# Mutations in a helical minibinder against a MarR family regulator

The starting design was a 68-residue minibinder with three helices and a short C-terminal loop. It sat against a helical surface of its target, a MarR family DNA-binding transcriptional regulator from Micrococcales. All structures and mutation effects described here came from computation, and none was measured in the laboratory.

Target sequence: MDAHPGEHDRSGYWFADSDTDASSVEVLNLLRRYREAETAMRARVREDMGMGERDILALRFLLEARATGTVLRQKDIADKLDITTASASNLIDRLVRDGYAQRTPHPADRRSVAVEATDDGDREVRETLRRMHDRMYAATTAMDAQERAVVAVFLRRMIASVSTDDHAGDDGHTDHE

Starting binder sequence: MSEEDREYRRFLIEFAREMLESSEETGDFSPESVERLRRIIRLLEEDGGDTADALFELFIIYFIPLPR

Computed backbone of the complex, before any changes:
Amino acid sequence: MDAHPGEHDRSGYWFADSDTDASSVEVLNLLRRYREAETAMRARVREDMGMGERDILALRFLLEARATGTVLRQKDIADKLDITTASASNLIDRLVRDGYAQRTPHPADRRSVAVEATDDGDREVRETLRRMHDRMYAATTAMDAQERAVVAVFLRRMIASVSTDDHAGDDGHTDHE
Amino acid sequence: MSEEDREYRRFLIEFAREMLESSEETGDFSPESVERLRRIIRLLEEDGGDTADALFELFIIYFIPLPR
Repeated sequence: MDAHPGEHDRSGYWFADSDTDASSVEVLNLLRRYREAETAMRARVREDMGMGERDILALRFLLEARATGTVLRQKDIADKLDITTASASNLIDRLVRDGYAQRTPHPADRRSVAVEATDDGDREVRETLRRMHDRMYAATTAMDAQERAVVAVFLRRMIASVSTDDHAGDDGHTDHE
Repeated sequence: MSEEDREYRRFLIEFAREMLESSEETGDFSPESVERLRRIIRLLEEDGGDTADALFELFIIYFIPLPR
């Protein structure tokens, strides 16, 4: 773009150096907005799957067991969630109905019912979580090493500024001496 | 293993170690999650772990935390 041509709105864009320069207040607001967006993203994951809080926790236990080759019983789910066996059975019914879990006879105790995540359930959760992270990771790899170093220094300072140590008041014990 | 895969593996190890260190001090994650973090780190360090599987397990722990 030429230095100052008055072509259309472009001449209005090019210089708001204030429009391209982030103020300290804008940076702080962006951090707050990121926190809000990340919280909303977590809520949408549960709603998109049609699951309540206990449902998603049960699915997590099943996915973890699947990864280690561990076989869980229905009562193990009840124990982990601190709910009754009847409640666990109803919860598992929902996961089975929705295709996230299946029941099988337990290999070591045929009187017990084993529960495991399905291939489709594993794939769906895996793809969802992977996509969420890959977008954030791509944002960091799009930066060069110097840019990441500057961001890292800034974030460490912000974390230190808002961290609660045992004194909770980093407000000025150095200043008070 | 490609250069990109090695770099990503190092990233996952670092991420898991930071979660583990935080949790060991503050109890942010359940004991079961902590044991899983240790296993993930070991597998990645041995070059035996699939990075896609490791990423998935880390993100389950990160995004769907268990009650403490």

The binder's third helix supplied much of the interface, laying Leu55, Phe56, Phe59, Ile60 and Phe63 across a target patch that included Leu63, Leu129, Met132 and His133. The following loop placed Ile64, Leu66 and Pro67 against the target's Ile56, Leu57, Arg60 and Phe61. From the first helix, Phe11 reached the target's His133 and Tyr137. Among the polar contacts, binder Ser33 hydrogen-bonded to target Arg60, while binder Arg36 and Asp53 formed salt bridges with target Glu64 and Arg126, respectively.

Each mutant was made from, and compared with, the best design up to that point, called the parent sequence.

## L66G

The L66G mutant was predicted to bind worse, and the parent sequence was retained. In the binder's terminal loop, Leu66 had rested against the target's Arg60 and Phe61. The mutant could not be placed reliably on the target, so its contacts were unknown. Glycine both removes the side chain and frees the backbone, and a floppier loop may have been harder to seat.

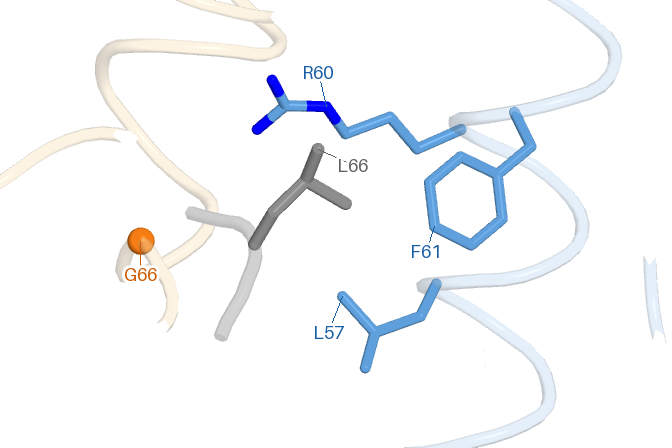
L66G overlaid on the parent's pose near target Leu57, Arg60 and Phe61, with the old side chain in gray, the new residue in orange and the target's residues in blue. Each close-up shows one of several predicted models, with close polar atoms joined by dashes; the description keeps to bonds found in a majority of the models.

## L55F

Predicted affinity increased with L55F, which became part of the parent sequence. On the binder's third helix, Leu55 had contacted only the target's His133. Phenylalanine kept that contact and extended to Leu129 and Arg130, and binder Tyr8 gained a hydrogen bond to the same arginine. The broad ring probably covered this part of the target helix more fully than leucine could.

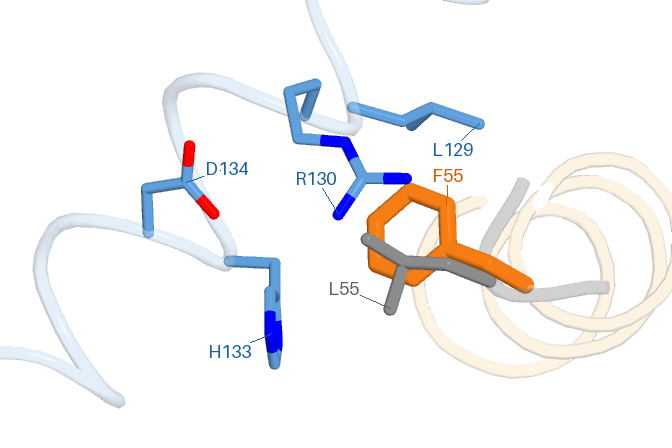
L55F beside target Leu129, Arg130, His133 and Asp134.

## F63I

F63I was expected to hurt binding greatly and was not kept. Phe63, at the end of the binder's third helix, had nestled among the target's Met41, Leu129 and Met132. With isoleucine there, no dependable binding arrangement emerged. Flexible methionine side chains fit well around aromatic rings, and a shorter, β-branched residue plausibly failed to fill that space despite being hydrophobic.

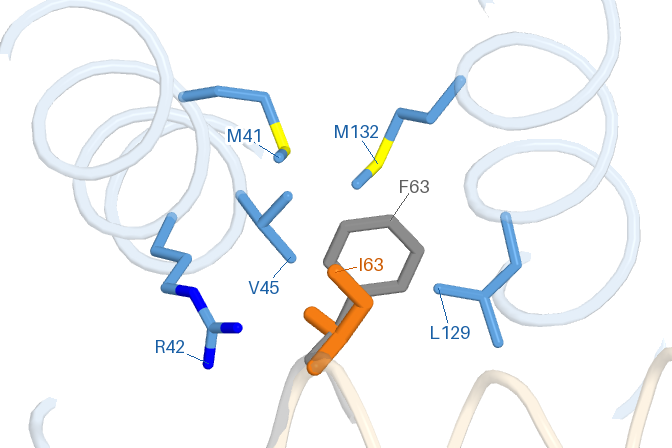
F63I with target Met41, Arg42, Val45, Leu129 and Met132.

## I60D

With I60D, predicted affinity decreased sharply, so the parent sequence stood. Ile60 of the binder's third helix had lain against the target's Arg60, Leu63 and Leu129, whereas the mutant's position on the target was uncertain. A nearby arginine can make aspartate look attractive, but the other partners were leucines. Stripping water from a carboxylate in such surroundings likely cost more than charge pairing could repay.

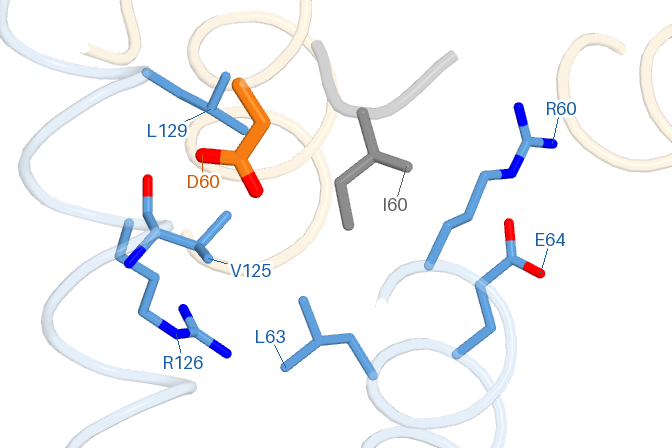
I60D superimposed on the parent's pose, among target residues including Arg60, Leu63 and Leu129.

## S33R

The S33R mutant was predicted to bind worse and was set aside. Ser33, on the binder's second helix, had hydrogen-bonded to target Arg60, but arginine found no lasting partner. Packing was also lost between binder Arg36 and target Glu64, and between binder Ile60 and target Leu63. A small hydroxyl group seemed better suited to approaching Arg60 than a long side chain of like charge.

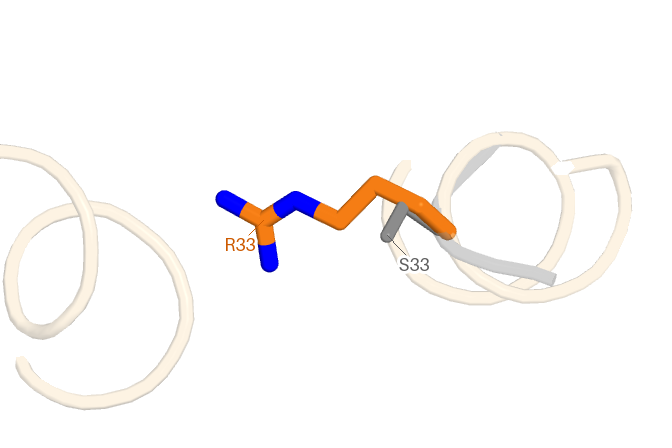
S33R with the parent binder overlaid on the mutant's pose, and no target residue near enough to be drawn.

## T26I and I64F

Together, T26I and I64F were expected to help binding, and both were carried forward. In the binder's first helix, Thr26 had made no persistent contact, and isoleucine only grazed target Ser163. In the loop, Phe64 preserved its predecessor's contact with target Ile56 and the backbone hydrogen bond to Arg60, but exchanged packing against Arg60 for Leu129 and Met132. Reaching this hydrophobic patch was a plausible source of the gain, although neither mutation was tested alone.

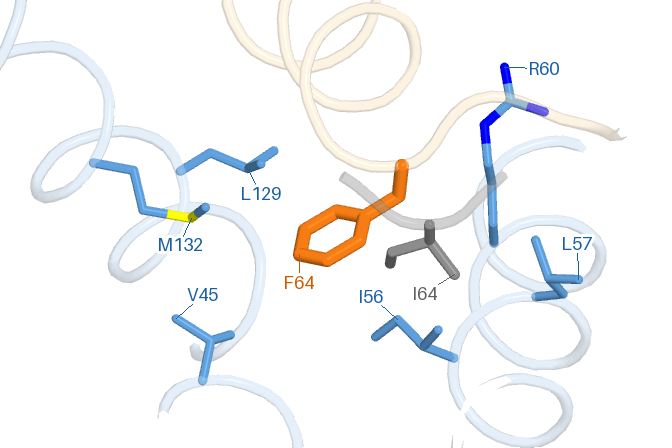
I64F amid target Val45, Ile56, Leu57, Arg60, Leu129 and Met132.

## I60L

I60L left predicted affinity essentially unchanged and was not adopted. In the current parent sequence, binder Ile60 leaned only on target Arg60, while leucine also reached Leu63 and Leu129. Binder Phe56 and Glu57 picked up target Asp122 and Ala67, respectively, but binder Phe64 lost target Met132. Unlike aspartate, leucine preserved the hydrophobic character of the position, which probably explained why it was tolerated.

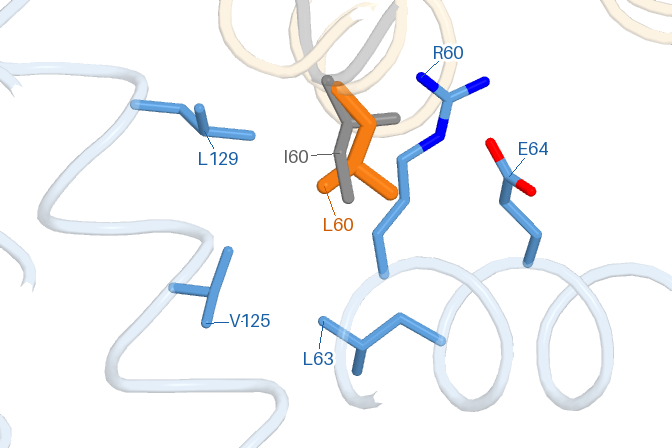
I60L next to target Arg60, Leu63, Glu64, Val125 and Leu129.

## F63M

Predicted affinity decreased with F63M, and phenylalanine stayed. The binder's Phe63 had been in contact with target Leu129, Met132, His133 and Met136. Methionine held on to Met132 but otherwise lay against Met41 and Arg42, with a backbone hydrogen bond to the latter. Nearby, target Leu129 gained binder Phe59 and lost Phe55, and binder Phe64 parted from target Met132. Taken with F63I, this suggested that the site favored the bulk and flat shape of a ring over hydrophobicity alone.

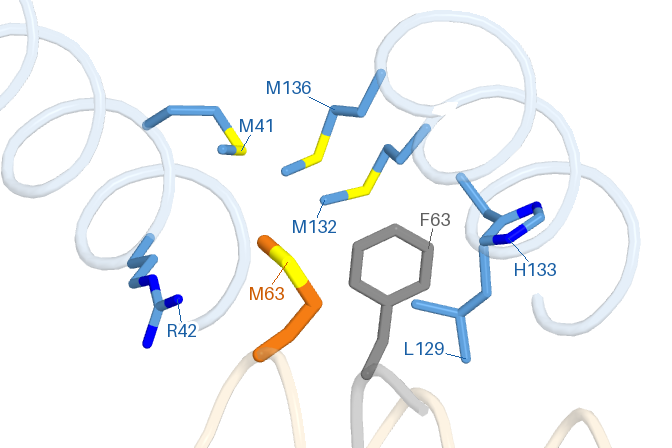
F63M surrounded by target Met41, Arg42, Leu129, Met132, His133 and Met136.

## S33E and I61E

The mutant combining S33E and I61E was predicted to bind worse, and neither mutation was kept. On the binder's third helix, Ile61 had only brushed target Arg60, and glutamate formed a salt bridge with it. Binder Glu33, however, lost serine's hydrogen bond to that arginine and made no stable contact of its own. Elsewhere, binder Tyr8, Ile26 and Tyr62 gained contacts, while Phe64 lost target Met132. The result echoed S33R, but the cost could not be assigned to either mutation.

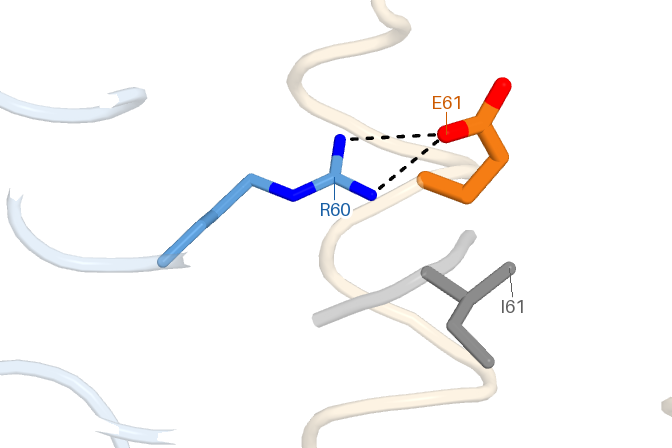
I61E and the target's Arg60.

## L66A

L66A was expected neither to help nor to hurt, and the parent sequence kept leucine. Where binder Leu66 had packed against target Arg60 and Phe61, alanine merely skimmed Leu57 and Arg60. The large side chain therefore appeared dispensable. This pointed to backbone flexibility as the likelier problem with L66G, though that mutant had come from an earlier parent sequence.

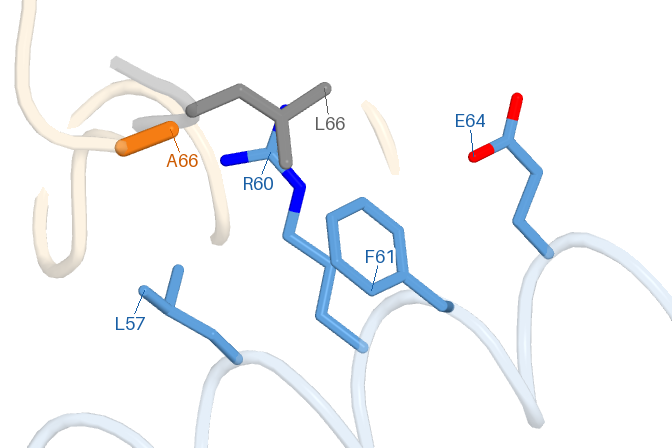
L66A near target Leu57, Arg60, Phe61 and Glu64.

## F55D

The F55D mutant was predicted to bind much worse and was discarded. The ring of binder Phe55 had spanned target Leu129, Arg130 and His133, whereas aspartate made only glancing contact with Arg130 and formed no salt bridge. Binder Tyr8 lost its hydrogen bond to that arginine, and binder Phe64 lost target Leu129 and Met132. New packing by the binder's Phe15 and Phe59 did not compensate. Across leucine, phenylalanine and aspartate, position 55 seemed to reward nonpolar coverage.

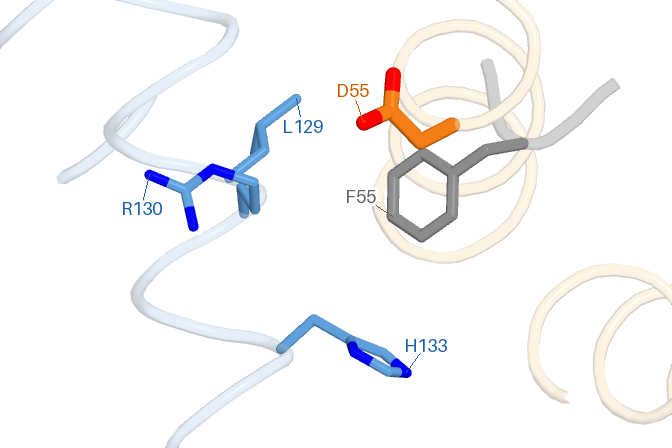
F55D facing target Leu129, Arg130 and His133.

## F11Y

Predicted affinity increased greatly with F11Y, and this mutant became the parent sequence. On the binder's first helix, Phe11 had rested against target His133 and Tyr137. Tyrosine retained both contacts and added a hydrogen bond to His133. Since the two side chains differ only by a hydroxyl group, the gain probably came from giving the histidine a polar partner without sacrificing the ring's fit.

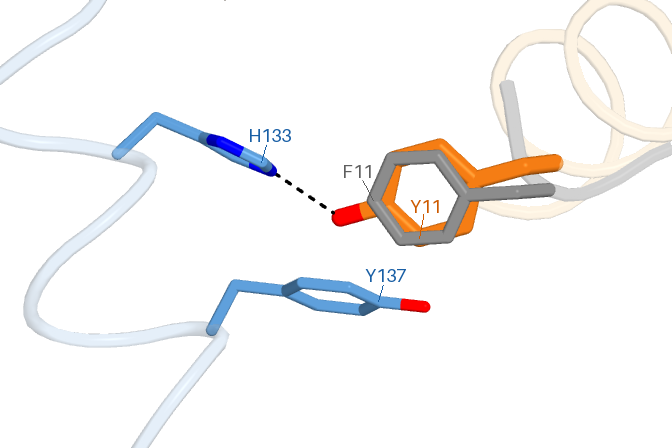
F11Y alongside target His133 and Tyr137.

## F59L and I60L

Pairing F59L with I60L made no appreciable difference to predicted binding, so neither was carried forward. Binder Leu59 kept phenylalanine's contact with target His133 and added Leu129, while binder Leu60 added target Leu63 to Arg60 and Leu129. The binder's Phe15, Phe56 and Glu57 also gained contacts, but its Tyr8 lost the hydrogen bond to target Arg130, and Phe55 and Phe64 each lost some packing. The gains and losses may have roughly cancelled.

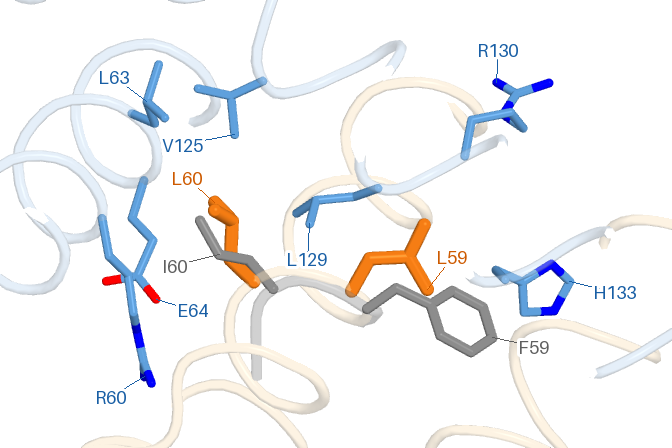
F59L and I60L with target residues including Arg60, Leu63, Leu129 and His133.

## A52E and I60L

A mutant bearing A52E and I60L was predicted to bind about as well as the parent sequence, which remained in place. On the binder's third helix, Ala52 had made a backbone hydrogen bond to target Arg126, and glutamate instead formed a salt bridge with Arg130. Binder Leu60 again reached target Leu63. Binder Phe56 gained target Asp122 and Val125, while binder Phe64 lost target Met132. The interface seemed to have traded contacts of similar worth.

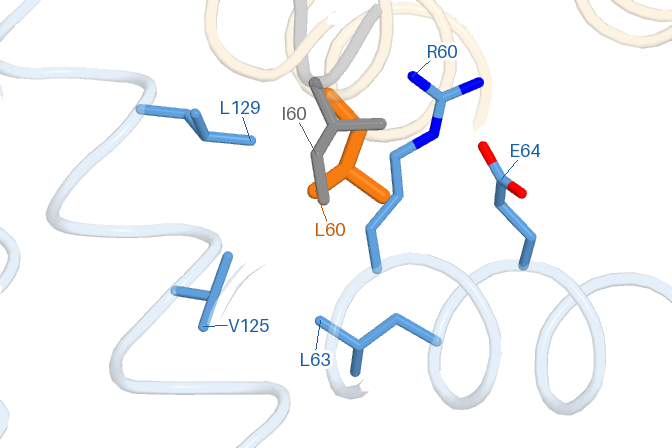
I60L in the double mutant, shown with target Arg60, Leu63, Glu64, Val125 and Leu129.

## E57S and Y62D

The combination of E57S and Y62D was expected to hurt binding and was dropped. Both positions lay on the binder's third helix, at the fringe of the interface. Serine lost Glu57's faint contact with target Ala67. Tyr62 had lightly touched target Arg42 and Met136, and aspartate grazed only Arg42. Binder Ala52 also lost its backbone hydrogen bond to target Arg126, and binder Phe64 its contact with target Met132. These modest changes did not clearly explain the result or single out either mutation.

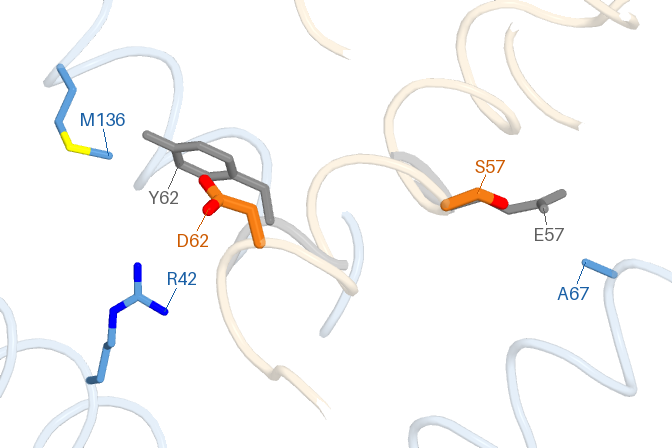
E57S and Y62D with target Arg42, Ala67 and Met136.

## A52E

On its own, A52E left predicted affinity about level, and alanine was retained. The binder again exchanged a backbone hydrogen bond to target Arg126 for a salt bridge with Arg130, this time without changes elsewhere. Charged groups give up favorable interactions with water when they pair, so the new bridge may have been worth no more than the bond it replaced.

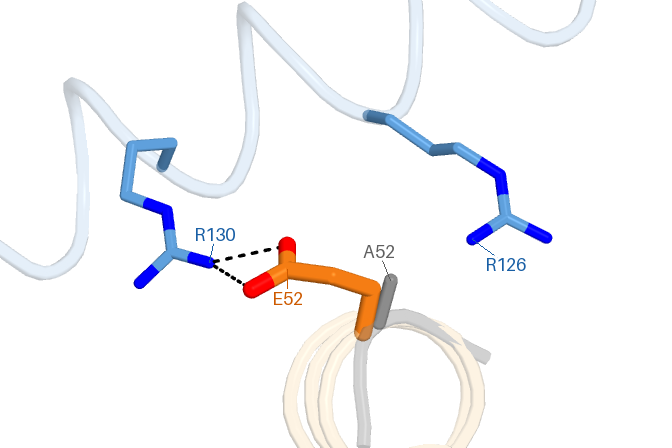
A52E near target Arg126 and Arg130.

## I60L with Tyr11 present

Made alone in the parent sequence containing Tyr11, I60L was again predicted to be neutral for binding and was not kept. Leucine added target Leu63 to isoleucine's contacts with Arg60 and Leu129, and binder Phe56 gained target Asp122 and Val125. Either side chain apparently served this site adequately, and additional contacts did not by themselves mean higher predicted affinity.

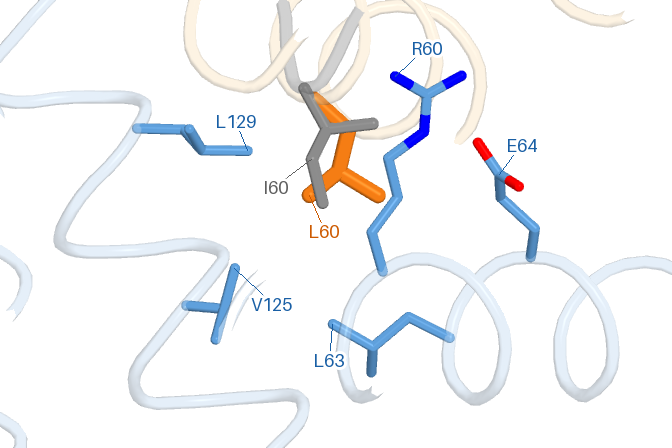
I60L among target Arg60, Leu63, Glu64, Val125 and Leu129.

## The final design and what the target favored

The best design carried F11Y, T26I, L55F and I64F. It was predicted to bind far better than the starting design, and its interface was modelled with confidence.

Final binder sequence: MSEEDREYRRYLIEFAREMLESSEEIGDFSPESVERLRRIIRLLEEDGGDTADAFFELFIIYFFPLPR

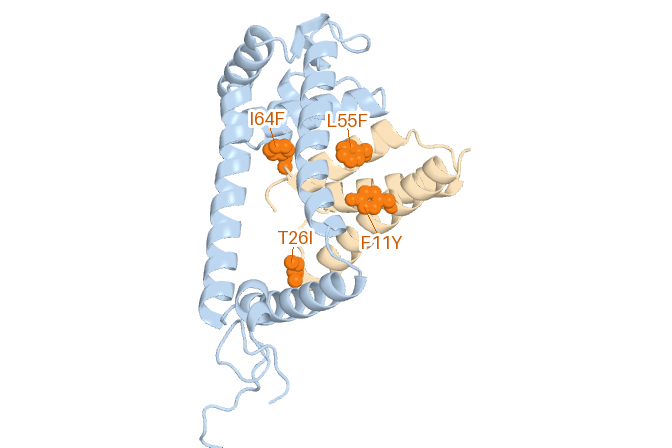
The whole final complex, with the target in pale blue, the binder in pale orange and the side chains that differ from the start as orange spheres.

The predictions favored a binder that covered the target's Leu129, Met132 and His133 with aromatic side chains. Phenylalanine was the best residue tried at binder positions 55 and 63, and it was also favored at 64, though only tested together with Ile26. Binder position 60 suited either isoleucine or leucine. Phe56 and Phe59 completed the binder's hydrophobic face; the former was never varied, and the latter tolerated leucine in combination with I60L. Loop position 66 accepted alanine as well as leucine.

Around that core, the predictions favored tyrosine at binder position 11, where it both packed against and hydrogen-bonded to target His133, and the small, polar Ser33 opposite target Arg60. Binder Tyr8, Glu32, Arg36 and Asp53 made further polar contacts with target Arg130, Lys80, Glu64 and Arg126, respectively, although their value was not tested.

The predictions argued most strongly against aspartate at binder positions 55 and 60, even with target arginines close by, and against isoleucine at 63. Methionine at 63, arginine at 33 and glycine at 66 were also disfavored, as were the pairs S33E with I61E and E57S with Y62D. No mutant that introduced a salt bridge at position 52 or 61 improved predicted affinity. The predicted gains came with broader aromatic packing, and with a hydrogen bond added to a ring that already fitted.